The problem at this site was one of mixed chemistry packed closely together. A strand of the target offered backbone groups that another strand could pair with, while its side chains alternated between greasy, aromatic, polar and positively charged. A helix added a greasy patch on one side. On the other side lay a second strand and a loop carrying acids, a histidine and glycines. A binder had to satisfy all of this with one small surface.

The target was Topoisomerase I damage affected protein 2 from Komagataella, possibly just one domain of it. The binder was a minibinder of 67 residues, built largely from strands. Every structure and every shift in binding described here was calculated by a model; none was measured, and whether any of these designs really binds is unknown.

Target sequence: MKIEETKQINIESLPLEKDLLVEKIKSAVEDPELELGPELVKKLISEILGELTSKSSLHKFFVNVVRIQGVEGDNLNICNTSGGHWDQHKDGLLNFKVEVEGGILMVSIVWLRSQ

Starting binder sequence: SLEAEAEGDGSVEIDDDGRVRIEPESDDPLEVTVRDKDLEIESPVVVPAGVRAELDLDDLRVEIEAS

The predicted pose of the binder on its target:
């Protein structure tokens, strides 16, 4: 398993330590009871959202996981881009590329300060 | 061959270019699963209330707008 940070914008405004998110990703992917599949991804999203919302009630959180299975990353044109209309001082983005046995997970997290 | 399933109140639209537009219509987040069977891609997304998202799975691009 390999986890790469592919993009970050305004990371200092993230309401928790980035390493907590990395640990949540590792925990979900290394769970011996879950195979790479829809259930693993649902657990991952739930744990990321749970951690984020436990640290801040002043943010809205967007979480997306793209699961690519049965294909090497070299065979796909993968682009981690994001755009939007957000506050450049309060809002931010963090993208991960997670290489696992059997596939790739692309994790995107956006935090938007509502106040 | 894009498909989208939503859990919750909101709109999900797929255009001819393969872009998926997602907008929650309640105070609750909208959970959407977007699939591209040709690329064997499945992309669950949670979009919070008051946010509009557009996904392009061919480029793995996400555009987000808070209202």
């Amino acid at each position: 398993m390999k986890i790469e940070e592919t993009k970050q914008i305004n990371i200092e405004s993230l309401p928790l330590e980035k390493d907590l998110l990395v640990e949540k990703i590792k925990s979900a992917v290394e769970d011996p009871e879950l195979e790479l599949g829809p259930e693993l991804v649902k657990k991952l999203i739930s744990e990321i959202l749970g951690e984020l919302t436990s640290k801040s009630s002043l943010h809205k959180f967007f979480v997306n996981v793209v699961r690519i299975q049965g294909v090497e990353g070299d065979n796909l044109n993968i682009c981690n881009t994001s755009g939007g209309h957000w506050d450049q001082h309060k809002d931010g983005l963090l993208n991960f590329k997670v290489e696992v046995e059997g596939g790739i997970l692309m994790v995107s997290i956006v935090w938007l300060r509502s106040q | 061959s894009l498909e989208a399933e939503a859990e919750g109140d909101g709109s999900v639209e797929i255009d001819d270019d393969g872009r998926v537009r997602i907008e929650p219509e309640s105070d609750d987040p909208l959970e959407v699963t977007v699939r591209d069977k040709d690329l064997e891609i499945e992309s669950p997304v949670v979009v919070p209330a008051g946010v509009r998202a557009e996904l392009d799975l061919d480029d793995l691009r996400v555009e987000i707008e808070a209202s």

In the starting model, the binder's fifth strand, E40 to V47, paired with the target strand running from F62 to Q69. E42 formed a salt bridge with the target's R67, and P44 sat against the helix residues V41 and I45. The binder's seventh strand, L60 to A66, lay near the target's F62, G83 and V110. Each design below was compared with the parent, meaning the best design up to that point.

The first design carried the mutation A66R, at the end of the seventh strand. It was predicted to stabilize the complex, so it became the parent. A66 had only brushed the target's H85 and L112. R66 formed a salt bridge with D91, lay against L112, and used its side chain to hydrogen-bond to the backbone of R113. The binder's A53 lost its packing on F62. A positive charge near an acid was probably the main benefit.

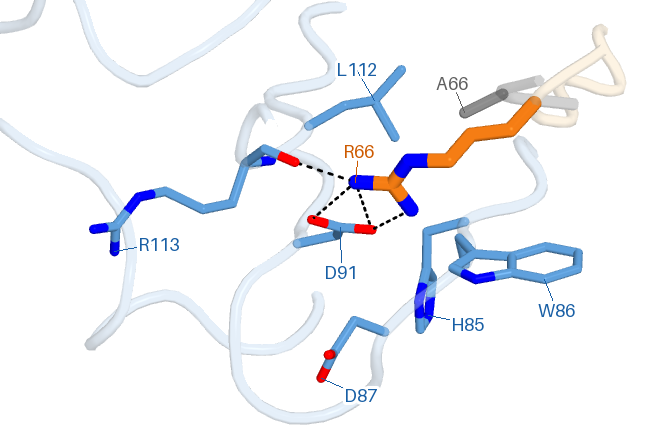
A66R with the target's H85, W86, D87, D91, L112 and R113; the old side chain is gray, the new one orange and the target's residues blue. Each close-up shows one of several predicted models, with close polar atoms joined by dashes; the description keeps to bonds found in a majority of the models.

Next came I64V, two positions earlier on the same strand. Predicted binding was improved again, and V64 was carried forward. I64 had packed on the target's F62 and V110. V64 kept both, added T81, and gained a backbone-to-backbone hydrogen bond with S82. Nearby, E65 now touched G83 and hydrogen-bonded through its side chain to the backbone of G84, while A53 regained F62. The slightly smaller side chain may simply have fitted better here.

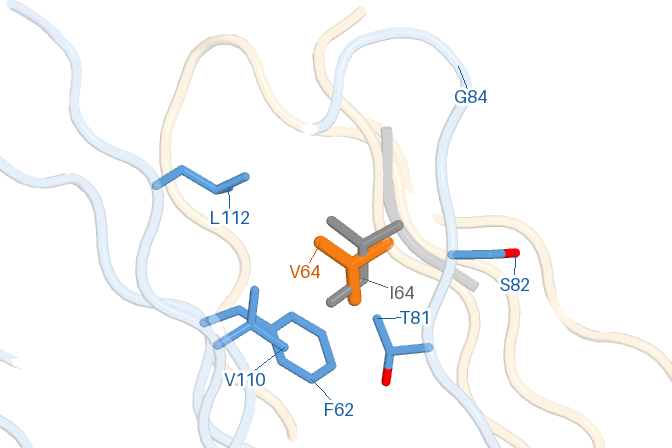
I64V with the target's F62, T81, S82, G84, V110 and L112.

The mutation L60V, at the start of the seventh strand, was expected to make a much weaker binder, so the parent stayed as it was. L60 had rested on the target's I68 and L76; V60 turned up against V66, I78 and M106 instead. Further along, V64 lost T81, and E65 lost both its glycine contacts. The shorter side chain may have filled this greasy area less well, but the new contacts don't account for so large a drop.

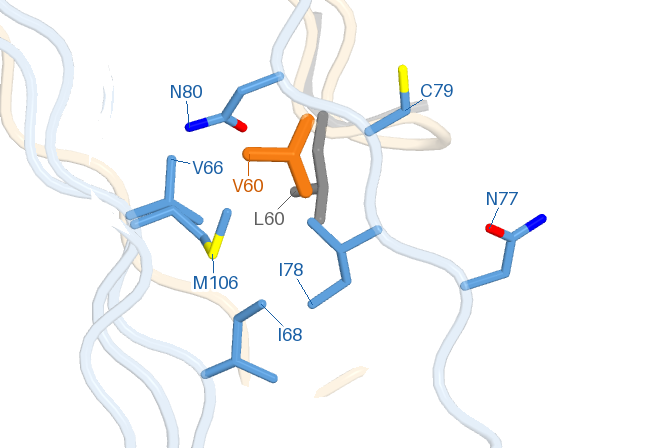
L60V with the target's V66, I68, N77, I78, C79, N80 and M106.

V62F, in the middle of that strand, left predicted binding essentially unchanged, and the parent was kept. V62 had packed on the target's F62 and hydrogen-bonded to T81 through its backbone. The binder's new phenylalanine still met the target's F62 and also reached T81, L93, S108 and V110. Against that, the backbone bond to T81 disappeared, along with V64's packing on T81 and E65's contacts with G83 and G84. The added greasy contact may have been offset by those losses.

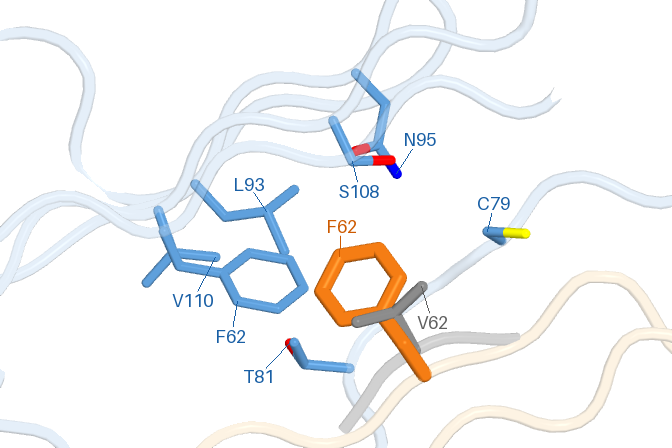
V62F with the target's F62, C79, T81, L93, N95, S108 and V110.

On the fifth strand, V47L was predicted to destabilize the complex severely, and it was not carried forward. V47 had packed on the target's F62. For L47, the model could not settle on a reliable position, so its contacts can't be described. The change added only one carbon, which suggests that there was little spare room beside F62.

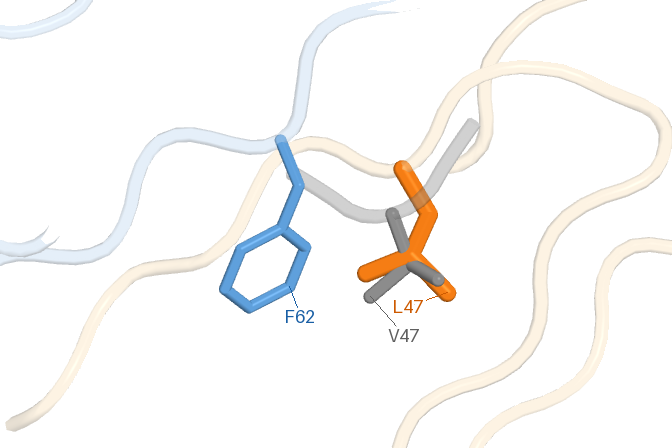
V47L with the target's F62.

E40V, at the outer end of the fifth strand, was predicted to bind more weakly, and the parent stood. E40 had lain loosely near the target's R67, I68 and Q69. V40 actually gained a backbone-to-backbone hydrogen bond with Q69. The losses were on the seventh strand, where E65 let go of G83 and G84 and R66 lost a backbone hydrogen bond to H85. Those distant losses may have mattered, but the contacts at position 40 itself don't explain the result.

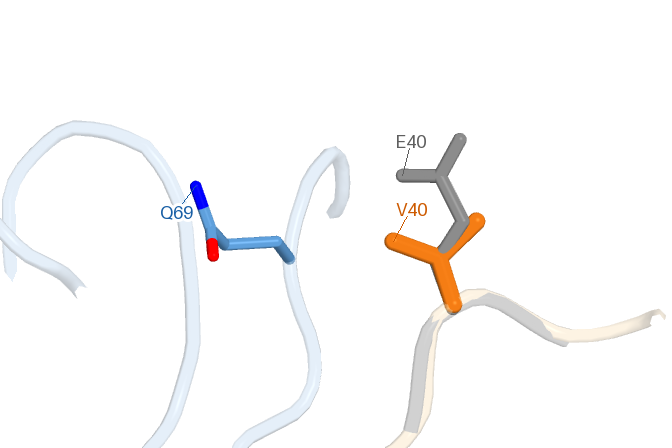
E40V with the target's Q69.

The mutation E65L, between V64 and R66, was predicted to bind far more weakly, so E65 remained. E65 had packed on the target's G83 and hydrogen-bonded through its side chain to the backbone of G84. L65 packed on G84 but could not make that bond. V62 and V64 picked up some contacts, including backbone hydrogen bonds to S82 and W86, yet these evidently did not compensate in the prediction. Losing a polar side chain beside exposed backbone groups is a plausible reason.

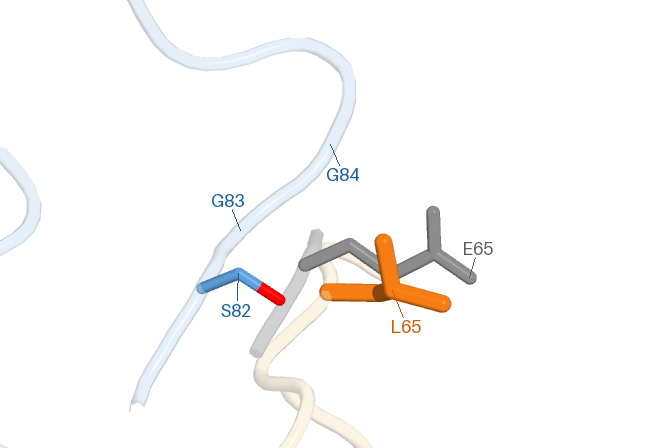
E65L with the target's S82, G83 and G84.

V45A, midway along the fifth strand, was predicted to bind more tightly and became the new parent. Both V45 and A45 packed on the target's F62 and N64, so the direct contacts were the same in kind. Elsewhere, V62 gained a backbone-to-backbone hydrogen bond with S82, and V64 gained a backbone bond to W86. L60 lost L76, V64 lost T81, and E65 moved from G83 to G84. A smaller side chain may have relieved crowding against F62 and N64.

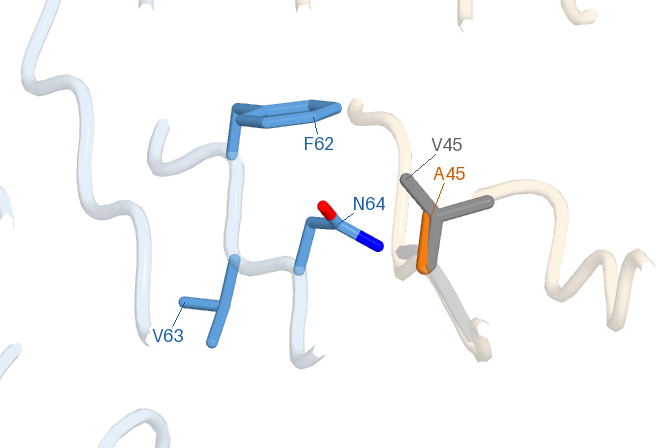
V45A with the target's F62, V63 and N64.

With A45 in place, V46Y was tested next door, and predicted binding was unchanged; the parent stayed. V46 had packed on the target's L49, in the helix, and its backbone had paired with V63. Y46 did both of the same things. The ring brought much more bulk without any new listed contact, which suggests that this position had room but little to gain from size.

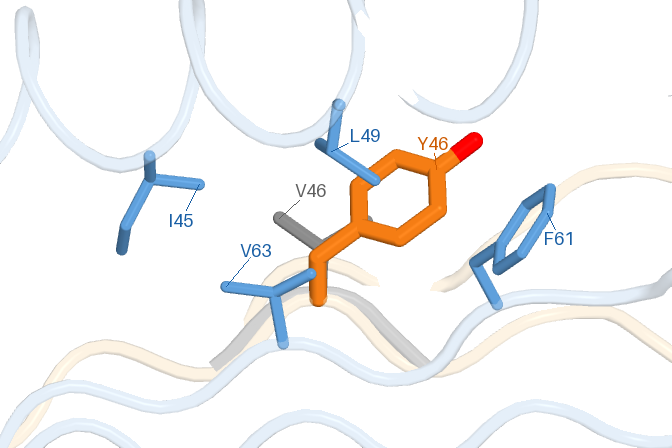
V46Y with the target's I45, L49, F61 and V63.

L57P, in the loop before the seventh strand, was predicted to make no real difference, so L57 was retained. L57 had no steady contact with the target, and P57 only grazed V66. L60 did pick up packing on V66 and L76. A residue so loosely involved probably had little influence on binding.

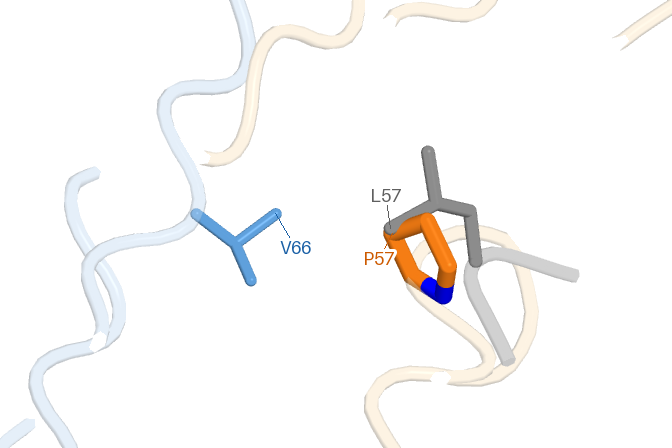
L57P with the target's V66.

On the seventh strand, E63Q was expected to bind about as well as the parent, which was kept. Both E63 and Q63 came only loosely near the target's S82. The mutation removed a negative charge while keeping a polar side chain of similar size. With no firm partner for that charge, its loss probably cost little.

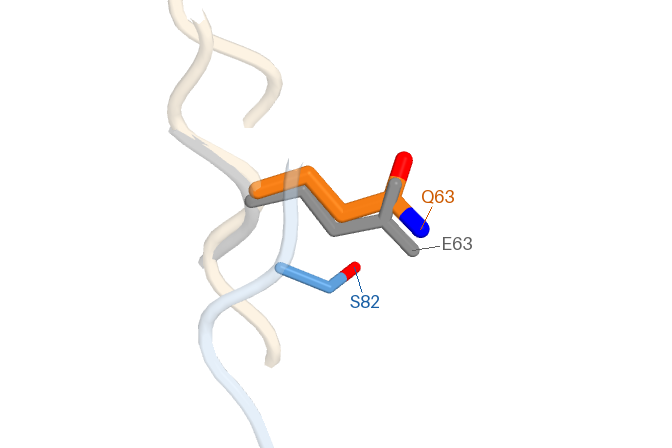
E63Q with the target's S82.

P48W, in the loop after the fifth strand, was predicted to weaken binding greatly, and P48 stayed. P48 had packed on the target's K60, F61 and F62. W48 held K60 and F61, but exchanged F62 for T53. V51 gained K60, while E40 lost its backbone pairing with Q69 and V62 lost its pairing with N80 and S82. The bulky ring may have disturbed how the neighboring strands sat.

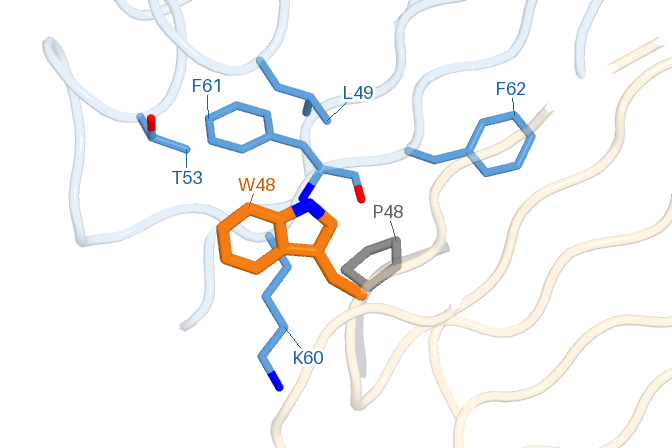
P48W with the target's L49, T53, K60, F61 and F62.

V64E returned to a position already changed once, and it was predicted to destabilize the complex by a wide margin. The parent kept V64, which had packed on the target's F62 and V110, paired with S82, and hydrogen-bonded to W86 through its backbone. E64 had no dependable modelled position. A negative charge placed among greasy side chains is usually costly, and that is the likeliest explanation.

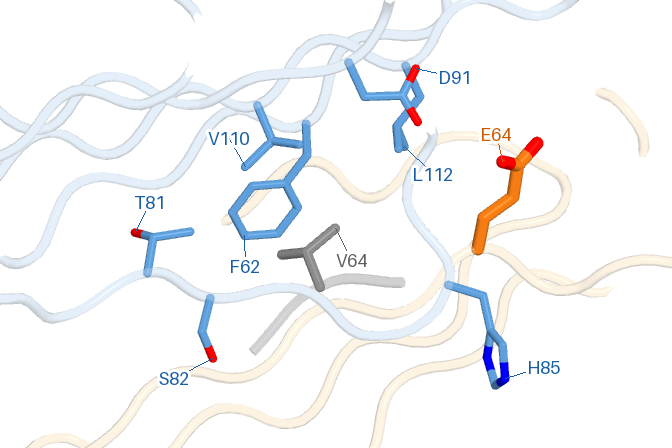
V64E, laid onto the earlier design's pose, with the target's F62, T81, S82, H85, D91, V110 and L112.

A45I brought a branched, greasy side chain to position 45, and the predicted result was a far weaker binder. The parent therefore kept A45. I45 still packed on the target's F62 and N64, just as A45 had, so the contact list alone doesn't show the problem. Size is the simplest inference: the space that suited alanine may have been too tight for isoleucine.

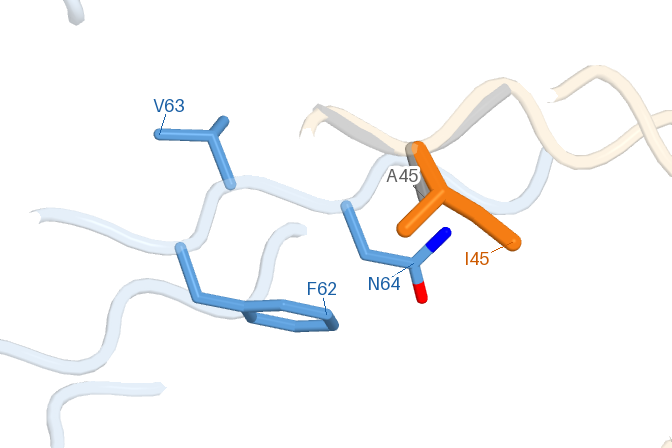
A45I with the target's F62, V63 and N64.

E40G went back to the outer end of the fifth strand, and predicted binding held level; E40 was kept. E40 had by now formed a backbone-to-backbone hydrogen bond with the target's Q69, whereas G40 only hovered near R67, I68 and Q69. Since glycine removed the same negative charge as the earlier valine, loss of charge alone can't explain why valine was predicted to do worse.

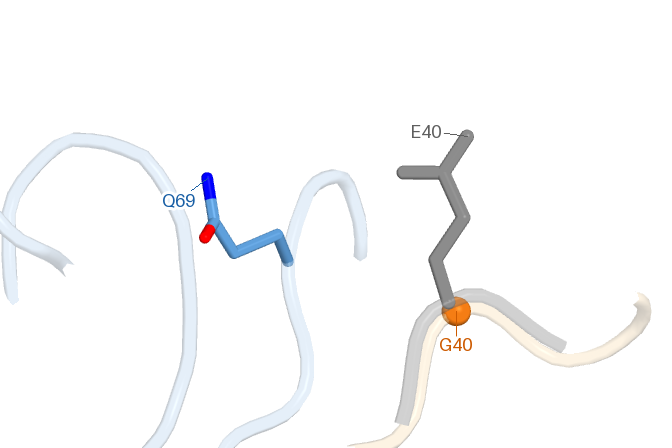
E40G with the target's Q69.

A45W placed a large aromatic ring at position 45, and the complex was predicted to be much less stable. A45 was retained. W45 again packed on the target's F62 and N64, and S43 gained a side-chain hydrogen bond to the backbone of V65. However, E40 lost its pairing with Q69, and V62 lost its pairing with N80 and S82. This fits the same inference about limited space.

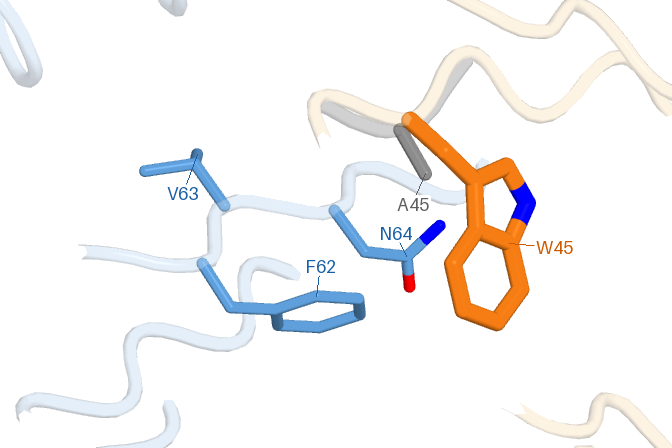
A45W with the target's F62, V63 and N64.

V62L was predicted to leave binding as it was, and V62 stayed in the parent. V62 had packed on the target's F62 and T81 and paired with N80 and S82. L62 kept only F62, and V64 lost its pairing with S82. S43 gained a side-chain bond to the backbone of V65, and L57 gained V66. On the contacts alone one might have expected a loss, so the level result is not fully explained.

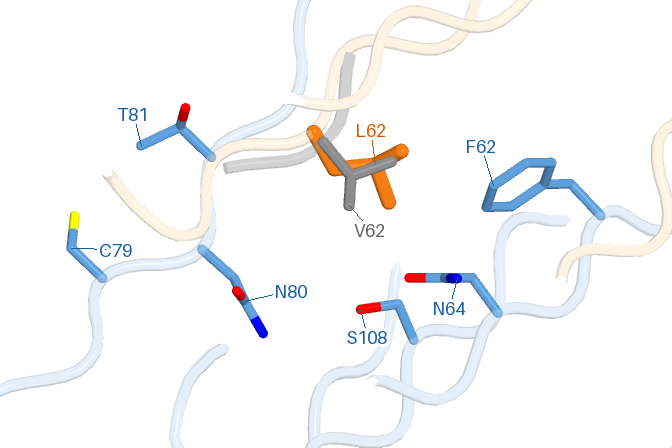
V62L with the target's F62, N64, C79, N80, T81 and S108.

V46I also came out level in predicted binding, and the parent was not replaced. I46 kept the packing on the target's L49 and the backbone pairing with V63, and it added I45 on the helix. S43 gained the backbone of V65, while V62 lost N80 and V64 lost S82. The extra greasy contact may have been balanced by the lost pairing.

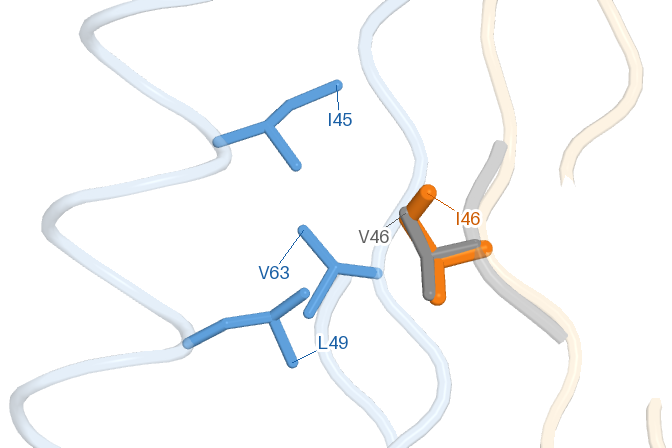
V46I with the target's I45, L49 and V63.

That left the parent with A45, V64 and R66 as the best design overall, predicted to bind far more tightly than the starting one.

Final binder sequence: SLEAEAEGDGSVEIDDDGRVRIEPESDDPLEVTVRDKDLEIESPAVVPAGVRAELDLDDLRVEVERS

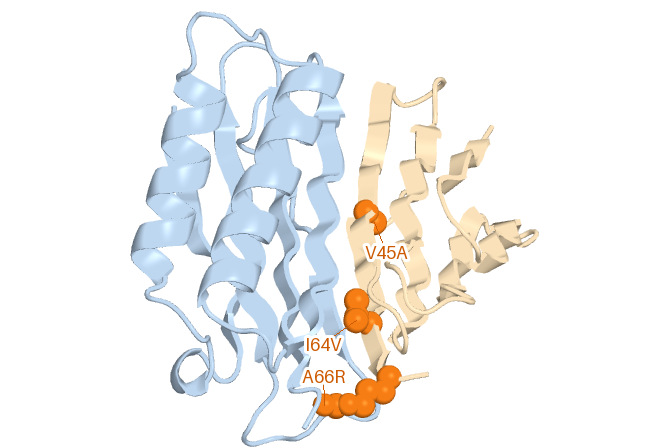
The whole final complex, with the target pale blue, the binder pale orange, and the side chains that differ from the start shown as orange spheres.

What, then, did this target want from a binder? The predictions favored a fifth strand that paired with the target from V63 to Q69, with E42 bridging to R67 and P44 resting on V41 and I45; those two residues were never varied, so their value is inferred from contacts alone. Position 45, against F62 and N64, favored a small side chain: alanine was predicted to beat valine, and both isoleucine and tryptophan fared far worse. V47 and P48, also near F62, were best left alone, since the one larger replacement tried at each was strongly disfavored.

On the seventh strand, the predictions favored leucine at 60 over valine, and at 64 a compact, greasy valine over isoleucine and, by far, over a charged glutamate. Position 65 favored glutamate over leucine near the glycines, though its side-chain bond to G84 was absent from the final model, so the reason is uncertain. At 66, arginine suited D91, L112 and the backbone of R113.

Other positions were forgiving. Position 46 accepted tyrosine or isoleucine, and 62 accepted phenylalanine or leucine, with no predicted gain. Changes at 57 and 63, where contact was slight, made no predicted difference. Position 40 tolerated glycine but not valine, for reasons the contacts leave open. The main things to avoid were extra bulk around F62 at positions 45, 47 and 48, and a negative charge at position 64, among the greasy residues.